The starting design is an 85-residue helical minibinder against a DUF6323 family protein from Terrisporobacter sp. Its third helix makes most of the interface, lying across a target helix and a neighboring loop, while the first helix meets the target near its N-terminus.

Target sequence: MVKLTNNIILSSLQKNAMIAYKNEILKINDRSSVYGLTLTPDDVEEVIKSRGYSLKTYGRIDLNMDATKKIINKIYTSQYTDKDDYVEVINELQDVFYYLKNETLDKISDDEIIDLIGEFYEKSSGRIDNIENLAEKFAMDFKCKRVNIDE

Starting binder sequence: MKEVFEELENELAELAFLQLEALKKKKGFEEVEEAIEEIKEKLERLLKEVEGKDEEAEEELYYYQEMFEWIVMYYNFKKKKIEEN

The two are predicted to dock like this:
Amino acid sequence: MVKLTNNIILSSLQKNAMIAYKNEILKINDRSSVYGLTLTPDDVEEVIKSRGYSLKTYGRIDLNMDATKKIINKIYTSQYTDKDDYVEVINELQDVFYYLKNETLDKISDDEIIDLIGEFYEKSSGRIDNIENLAEKFAMDFKCKRVNIDE
Amino acid sequence: MKEVFEELENELAELAFLQLEALKKKKGFEEVEEAIEEIKEKLERLLKEVEGKDEEAEEELYYYQEMFEWIVMYYNFKKKKIEEN
């Protein structure tokens, strides 16, 4: 009974949280649809799933959807965001976000990383491989500055 | 590891109860957030202990980590709504 009750409570909270955050992301459609960019409920589930894979890949725990929402808000106004690539771009930029948090040792704020991602996105004309290259270069430069500072 | 996973499940259920009480009363958030940090640190430590050594245990710990994340995300969502009013 205690274990069954625990399973019910935990499952209920998990389900309610997923619904709440999924609905929050879907609300971005109110603004992004002006640009021909919408996420279906299934698209949002894929974005949330991909976020989970990125967190696992980089060994991170993130306890809200702020980074995901900020990434979407950053890119739906861009001329380089195409409806056929929208979900894929969101997924890849979530990965870049958590990569940069690790590579910069959490020394750069989330908002600064979001601004960098936006800058990389525009400089790369929305091409994922170029975004990854810019992020890697930034991370390498950041690490070199930290080593030189300790001299 | 069976005892560790049973303990984690109990700690998560206790956290769920604690956060729901705090949200209902609109106070006591510091105690909830201390419990969140304790479980987060425990999960991080346990994952490091099994990483690359016990694939089955690692996979089960990710299940509990995901459950933990969603439980805390619920709390953060509801707490933010309270603070906006």
């Amino acid at each position: 009974m205690v274990k069954l009750t625990n399973n019910i409570i935990l499952s209920s909270l998990q389900k309610n949280a997923m619904i709440a955050y999924k609905n929050e992301i879907l609300k971005i459609n109110d603004r992004s649809s002006v640009y021909g960019l919408t996420l279906t409920p299934d698209d949002v589930e894929e974005v949330i799933k991909s976020r989970g894979y990125s967190l696992k890949t980089y060994g991170r725990i993130d306890l809200n959807m702020d980074a995901t929402k900020k990434i979407i808000n950053k890119i739906y106004t861009s001329q380089y965001t195409d409806k056929d690539d929208y979900v894929e771009v969101i997924n890849e930029l979530q990965d870049v976000f958590y990569y940069l948090k690790n590579e910069t040792l959490d020394k750069i704020s989330d908002d600064e990383i979001i601004d960098l991602i936006g800058e990389f996105y525009e400089k790369s004309s929305g091409r994922i491989d170029n975004i990854e290259n810019l992020a890697e270069k930034f991370a390498m430069d950041f690490k070199c500055k930290r080593v030189n500072i300790d001299e | 590891m069976k005892e560790v996973f049973e303990e984690l499940e109990n700690e998560l259920a206790e956290l769920a109860f604690l956060q729901l009480e705090a949200l209902k009363k609109k106070k006591g958030f510091e105690e909830v957030e201390e419990a969140i940090e304790e479980i987060k640190e425990k999960l991080e430590r346990l994952l490091k202990e099994v990483e690359g050594k016990d694939e089955e245990a690692e996979e089960e710990l990710y299940y509990y980590q995901e459950m933990f994340e969603w439980i805390v995300m619920y709390y953060n969502f509801k707490k933010k709504k309270i603070e906006e009013n």

Binder W70, I71, Y74 and F77 cover the target helix from L10 to E24, and binder Q65, E69, V72, M73 and N76 line the target loop from I61 to M65. All structures and outcomes here come from computation, and none has been checked by experiment. Each design is compared with its parent, the best sequence up to that point. Residues belong to the binder unless marked as the target's.

The first design, A13M/I71M, changes an alanine resting against target N6 and an isoleucine against target L10 and L13. It is a far poorer predicted binder. M13 finds no lasting partner, and M71 only grazes target L13. Flexible methionines may fit this hydrophobic patch less snugly, though their effects cannot be separated.

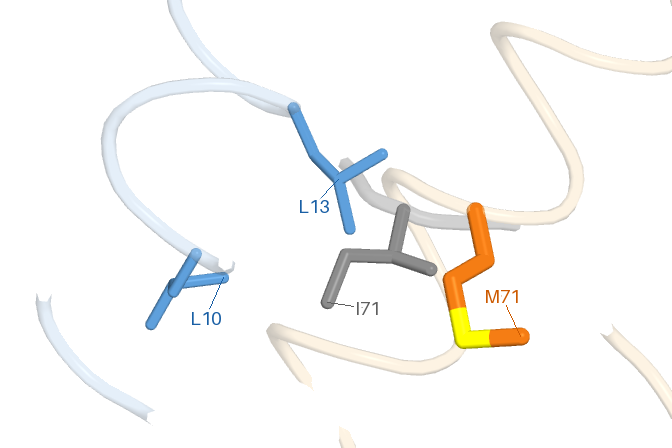
I71M near target L10 and L13, with the old side chain in gray, the new one in orange and target residues in blue. Only one of the repeated predictions is pictured each time, with dashes for its possible hydrogen bonds; the description keeps to bonds found in a majority of the models.

In A16G/W70Y, the alanine lies lightly against target I9, L10 and L13, and the tryptophan spans target Q14, A17, M18, I48 and M65. The pair is predicted to diminish binding sharply. Y70 no longer reaches target I48 or M65, suggesting that the larger ring is needed to fill the site. Glycine may also destabilize the first helix.

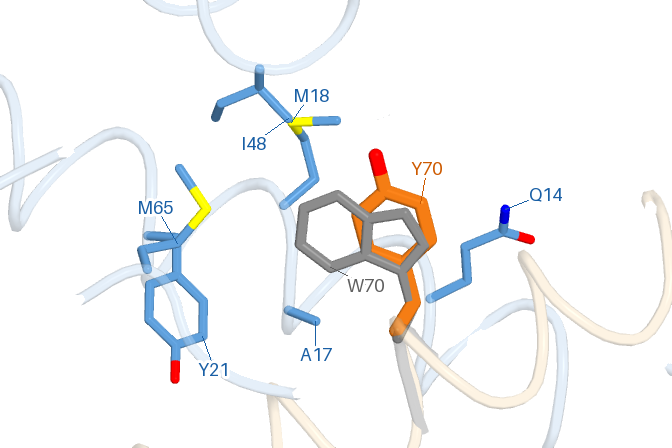
W70Y with target Q14, A17, M18, Y21, I48 and M65.

Q19E/E69L replaces a glutamine that skims target L13 and a glutamate lying along target I61 and L63. This design is predicted to bind much more weakly. E19 sits much as before, but L69 makes only glancing contacts with target R51, D62 and L63. A shorter, branched side chain may follow the loop poorly.

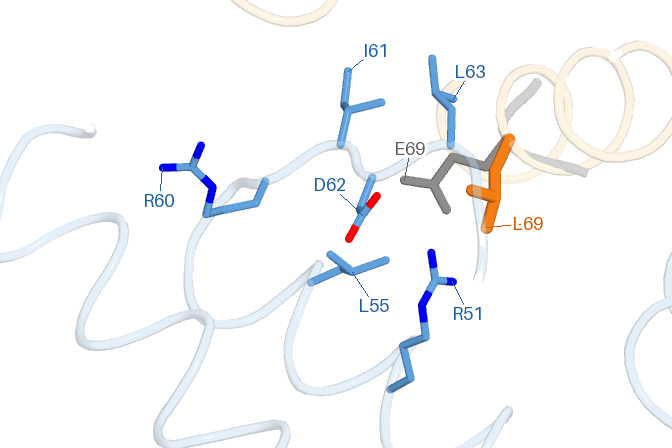
E69L with target R51, L55 and R60 through L63.

A13I alone enlarges the alanine beside target N6. The result is a better predicted binder and becomes the parent. I13 rests against target N7 and L10, probably adding hydrophobic burial that a methyl group cannot supply.

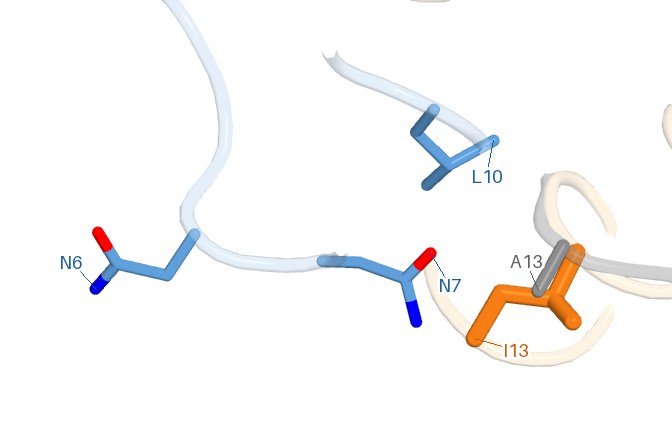
A13I with target N6, N7 and L10.

E9R/M67F alters a glutamate at the fringe of target T5, N7 and L10, and a methionine touching target T5, L10 and Q14. Predicted binding is essentially unchanged. R9 brushes target N7, while F67 keeps target L10 and Q14, so an aromatic ring appears able to do the methionine's job.

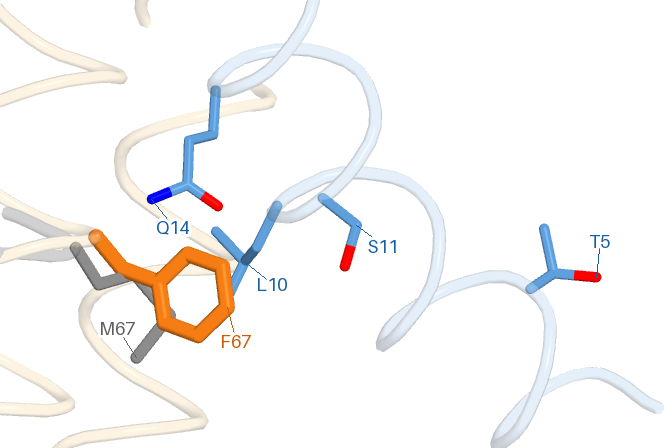
M67F with target T5, L10, S11 and Q14.

E11D shortens a glutamate that has no persistent target contact. It is predicted to be harmless, with no gain. The aspartate also stays clear of the target and preserves the charge.

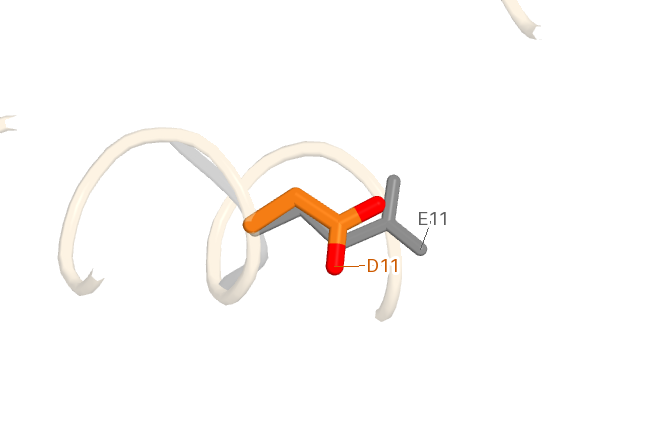
E11D, with no target residue near enough to show.

In L20M/N76G, the leucine contacts target I9 and L13, and the asparagine hydrogen-bonds to the backbone of target L63. Together the swaps are predicted to be very harmful. M20 loses hold of the target, and G76, lacking a side chain, forfeits the hydrogen bond. Either loss could loosen the complex.

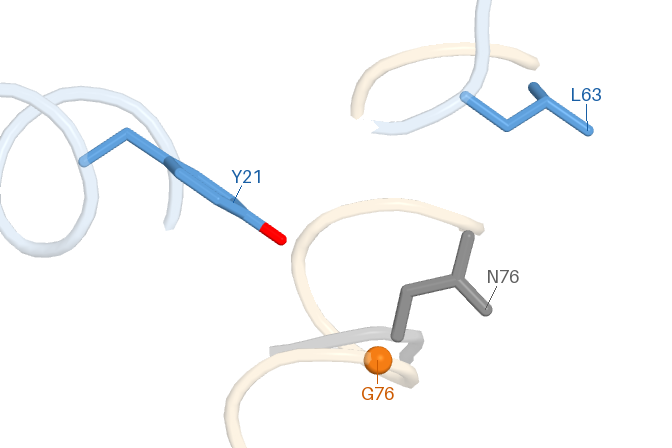
N76G with target Y21 and L63.

Y64H changes a tyrosine that does not consistently engage the target. The design is a comparable predicted binder. H64 is likewise uninvolved, which probably explains the tolerance.

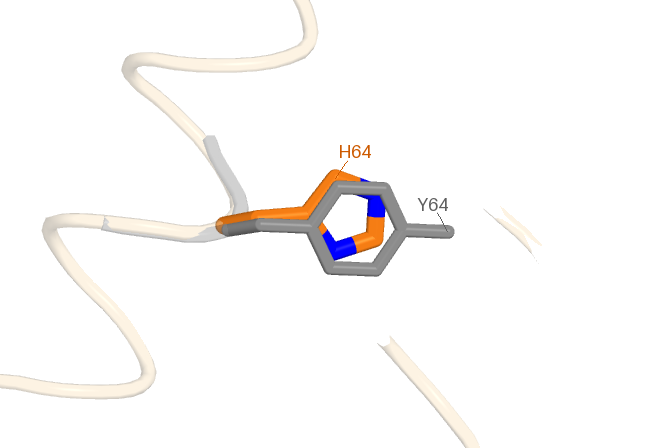
Y64H, with no target residue within drawing range.

E9S trims the glutamate that skirts target T5, N7 and L10. It is predicted to bind about as tightly as the parent. S9 and N10 both gain hydrogen bonds to target N6, and target I9 trades contact with F17 for I13. Hydrogen bonds at such an edge may offer little advantage over those with water.

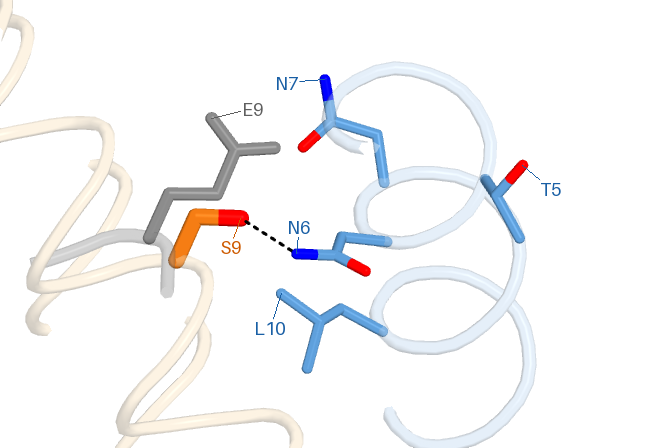
E9S with target T5, N6, N7 and L10.

L20T/E69W replaces the leucine on target I9 and L13 and the glutamate along target I61 and L63. Predicted binding is greatly diminished. The binder cannot be placed reliably, so no new contacts can be read. Threonine offers less hydrophobic surface, and tryptophan may crowd the loop, but both explanations are conjecture.

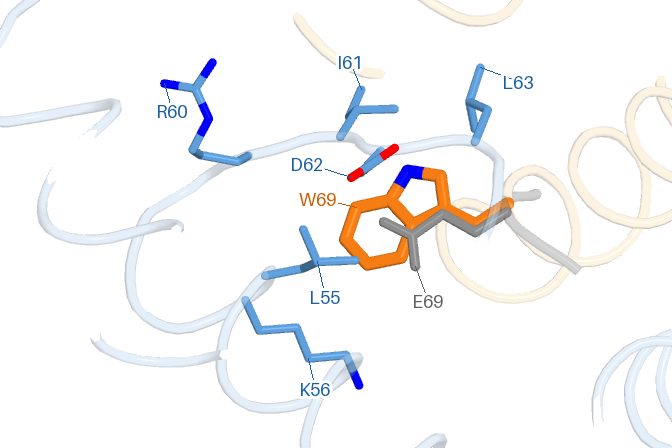
E69W with target L55, K56 and R60 through L63.

E9Q removes the charge from the peripheral glutamate near target T5, N7 and L10. The swap is predicted to be neutral. Q9 hydrogen-bonds to target N7, again suggesting that polar contacts here add little.

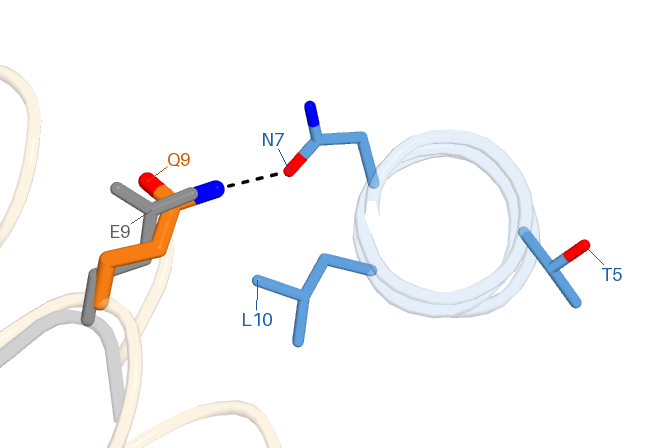
E9Q with target T5, N7 and L10.

I36S/Q65N changes a second-helix isoleucine just within reach of target L63 and a glutamine against target I61. This is a much poorer predicted binder. S36 leaves the target, and N65 only brushes target I61. These modest losses hardly explain so large a drop; serine may also weaken packing between the binder's own helices.

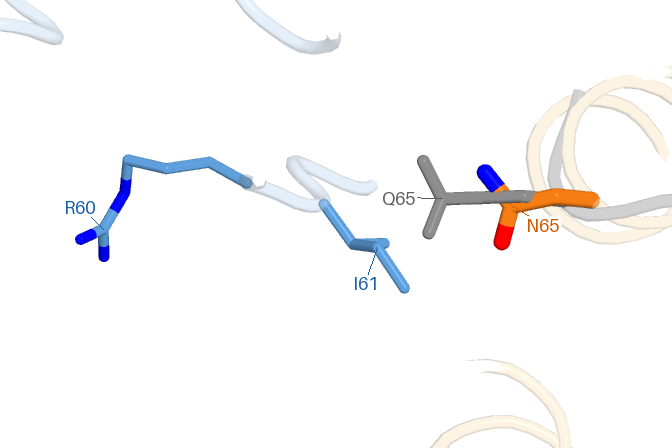
Q65N with target R60 and I61.

M73N/Y74L alters adjacent central residues. The methionine touches target Y21, L63, N64 and M65 and makes a backbone hydrogen bond with target Y21, while the tyrosine covers target L13, N16 and A17. The design is predicted to bind far more weakly, and no dependable binding arrangement emerges. A polar amide in a largely hydrophobic site and the loss of an aromatic face are both plausible causes.

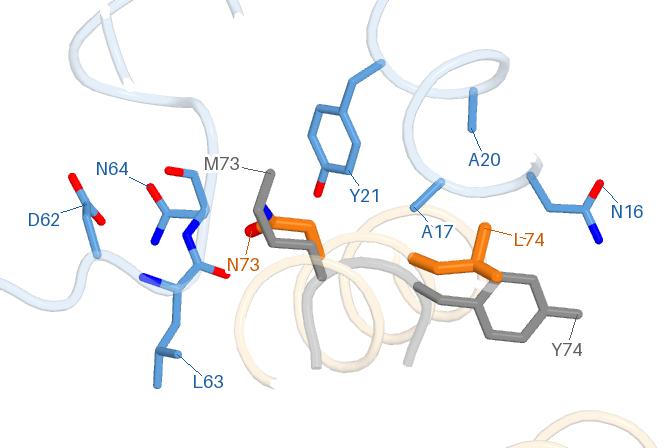
M73N and Y74L with target N16, A17, A20, Y21 and D62 through N64.

A16V/M73I changes the alanine against target I9 and that same methionine between target Y21 and the loop. The combination is predicted to be strongly harmful. V16 shifts to target L13, and I73 keeps target L63 and N64 but loses target Y21 and M65. Both new residues are beta-branched, which may strain their helices or their fit.

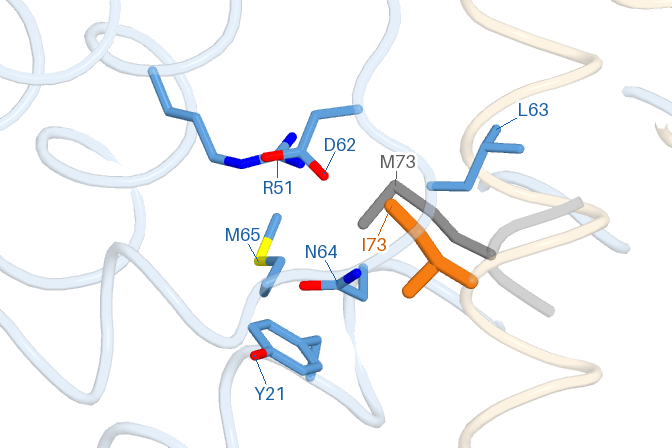
M73I with target Y21, R51 and D62 through M65.

In F68Y/M73S, the phenylalanine lightly touches target I61 and L63, and the methionine bridges target Y21 and the loop. The swaps are predicted to diminish binding severely, leaving the binder's position uncertain. Serine probably leaves the methionine's site underfilled, although the added tyrosine hydroxyl could contribute.

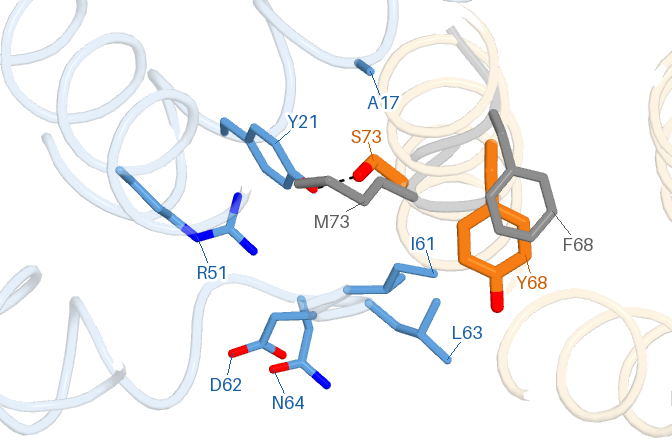
M73S and F68Y with target A17, Y21, R51 and I61 through N64.

E51R/E69Q replaces a loop glutamate with no regular target partner and the glutamate along target I61 and L63. The pair is predicted to boost binding, and this design, retaining A13I, becomes the parent. R51 hydrogen-bonds to the backbone of target T57, while Q69 preserves the glutamate's contacts and bonds to the backbone of target D62. Y62 and Q65 also gain hydrogen bonds to the backbone of target K56 and R60, respectively. Arginine and glutamine can donate to backbone carbonyls where glutamate cannot, a likely advantage, though neither swap is isolated.

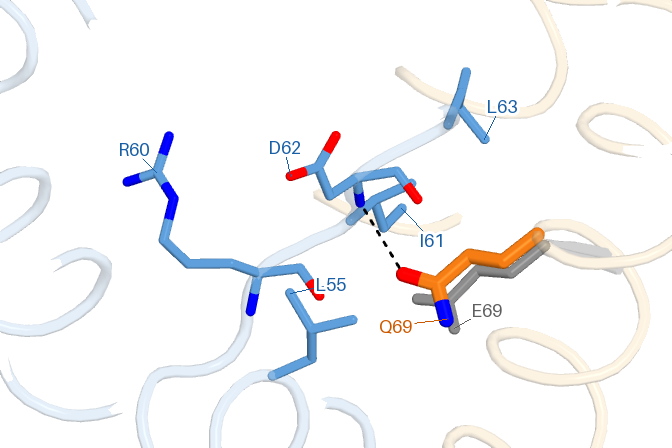
E69Q with target L55 and R60 through L63.

M73L changes the methionine that now touches target Y21, R51, L63 and N64. It is predicted to be harmless but no improvement. L73 contacts target Y21 and M65 without the backbone hydrogen bond. Suitably shaped hydrophobic bulk therefore seems more important here than that bond.

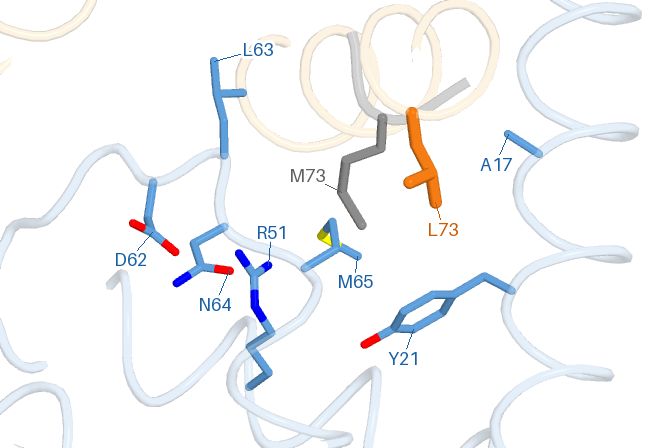
M73L with target A17, Y21, R51 and D62 through M65.

E9R/A16V changes a glutamate grazing target N7 and an alanine close to target I9, L10 and L13. The design is predicted to bind much more weakly. R9 remains marginal, and V16 presses on target L13, while L12 loses target L10 and I13 slips from target N7 to N6. Because E9R was tolerated in an earlier pairing, valine is the likelier cause, perhaps by displacing the first helix.

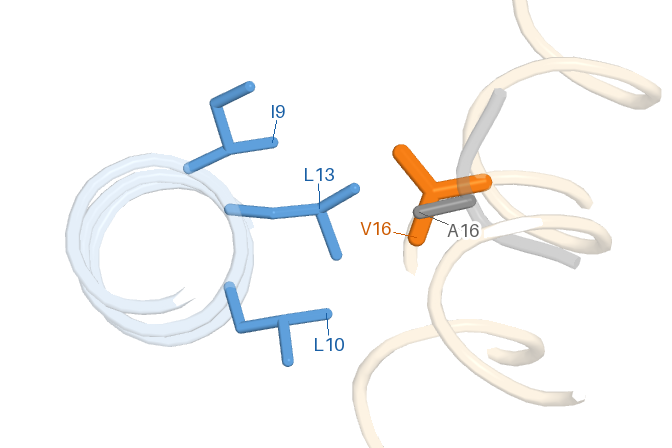
A16V with target I9, L10 and L13.

F17K/Q65A replaces a phenylalanine on target I9 and a glutamine that contacts target I61 and bonds to the backbone of target R60. Predicted binding stays about level. K17 merely skims target N6, and A65 disengages. Neighbors may compensate, as L47 reaches target I61 and Y62 takes up a hydrogen bond to the backbone of target R60.

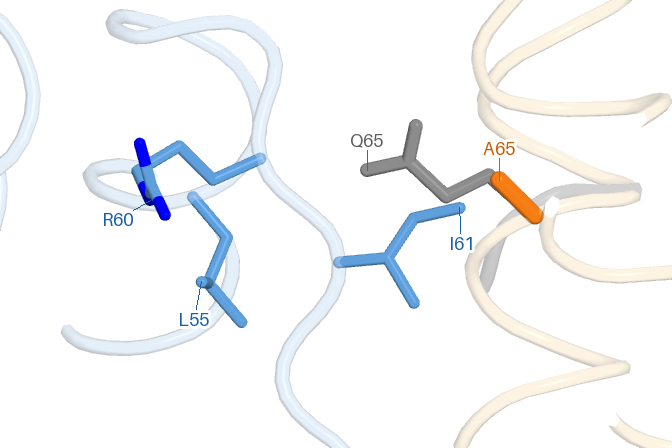
Q65A with target L55, R60 and I61.

The best design overall is A13I/E51R/E69Q, a better predicted binder than the start, with a confidently modelled interface.

Final binder sequence: MKEVFEELENELIELAFLQLEALKKKKGFEEVEEAIEEIKEKLERLLKEVRGKDEEAEEELYYYQEMFQWIVMYYNFKKKKIEEN

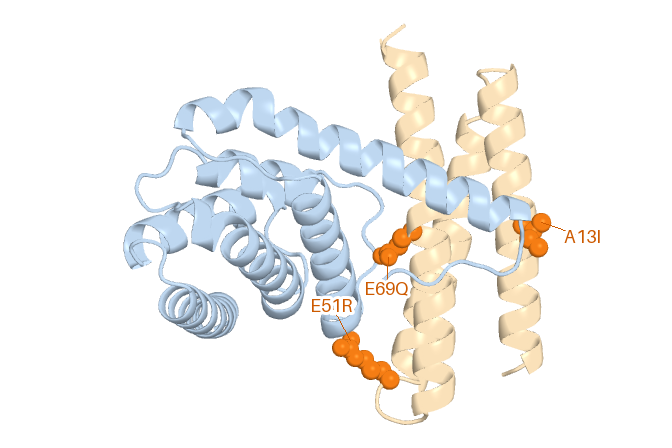
The final complex, with the target in pale blue, the binder in pale orange and side chains that differ from the start as orange spheres.

The predictions favor a hydrophobic center on the third helix: a large aromatic at W70 reaching target M18 and I48, methionine or leucine at 73 beside target Y21, and I71 and Y74 along target L10 to A17. On the first helix, they favor isoleucine at 13 against target L10, alanine at 16 and leucine at 20. Along the target's loop, they favor side chains that hydrogen-bond to its backbone, namely R51, Q69 and N76. Positions 9, 11 and 64 accept the polar alternatives tried, and positions 17, 65 and 67 show some latitude.

The predictions disfavor shrinking W70, placing small polar residues or isoleucine at 73, leucine or tryptophan at 69, glycine or valine at 16, and glycine at 76. These cautions all come from paired swaps, so they are less certain for any one position than the predicted benefit of isoleucine at 13.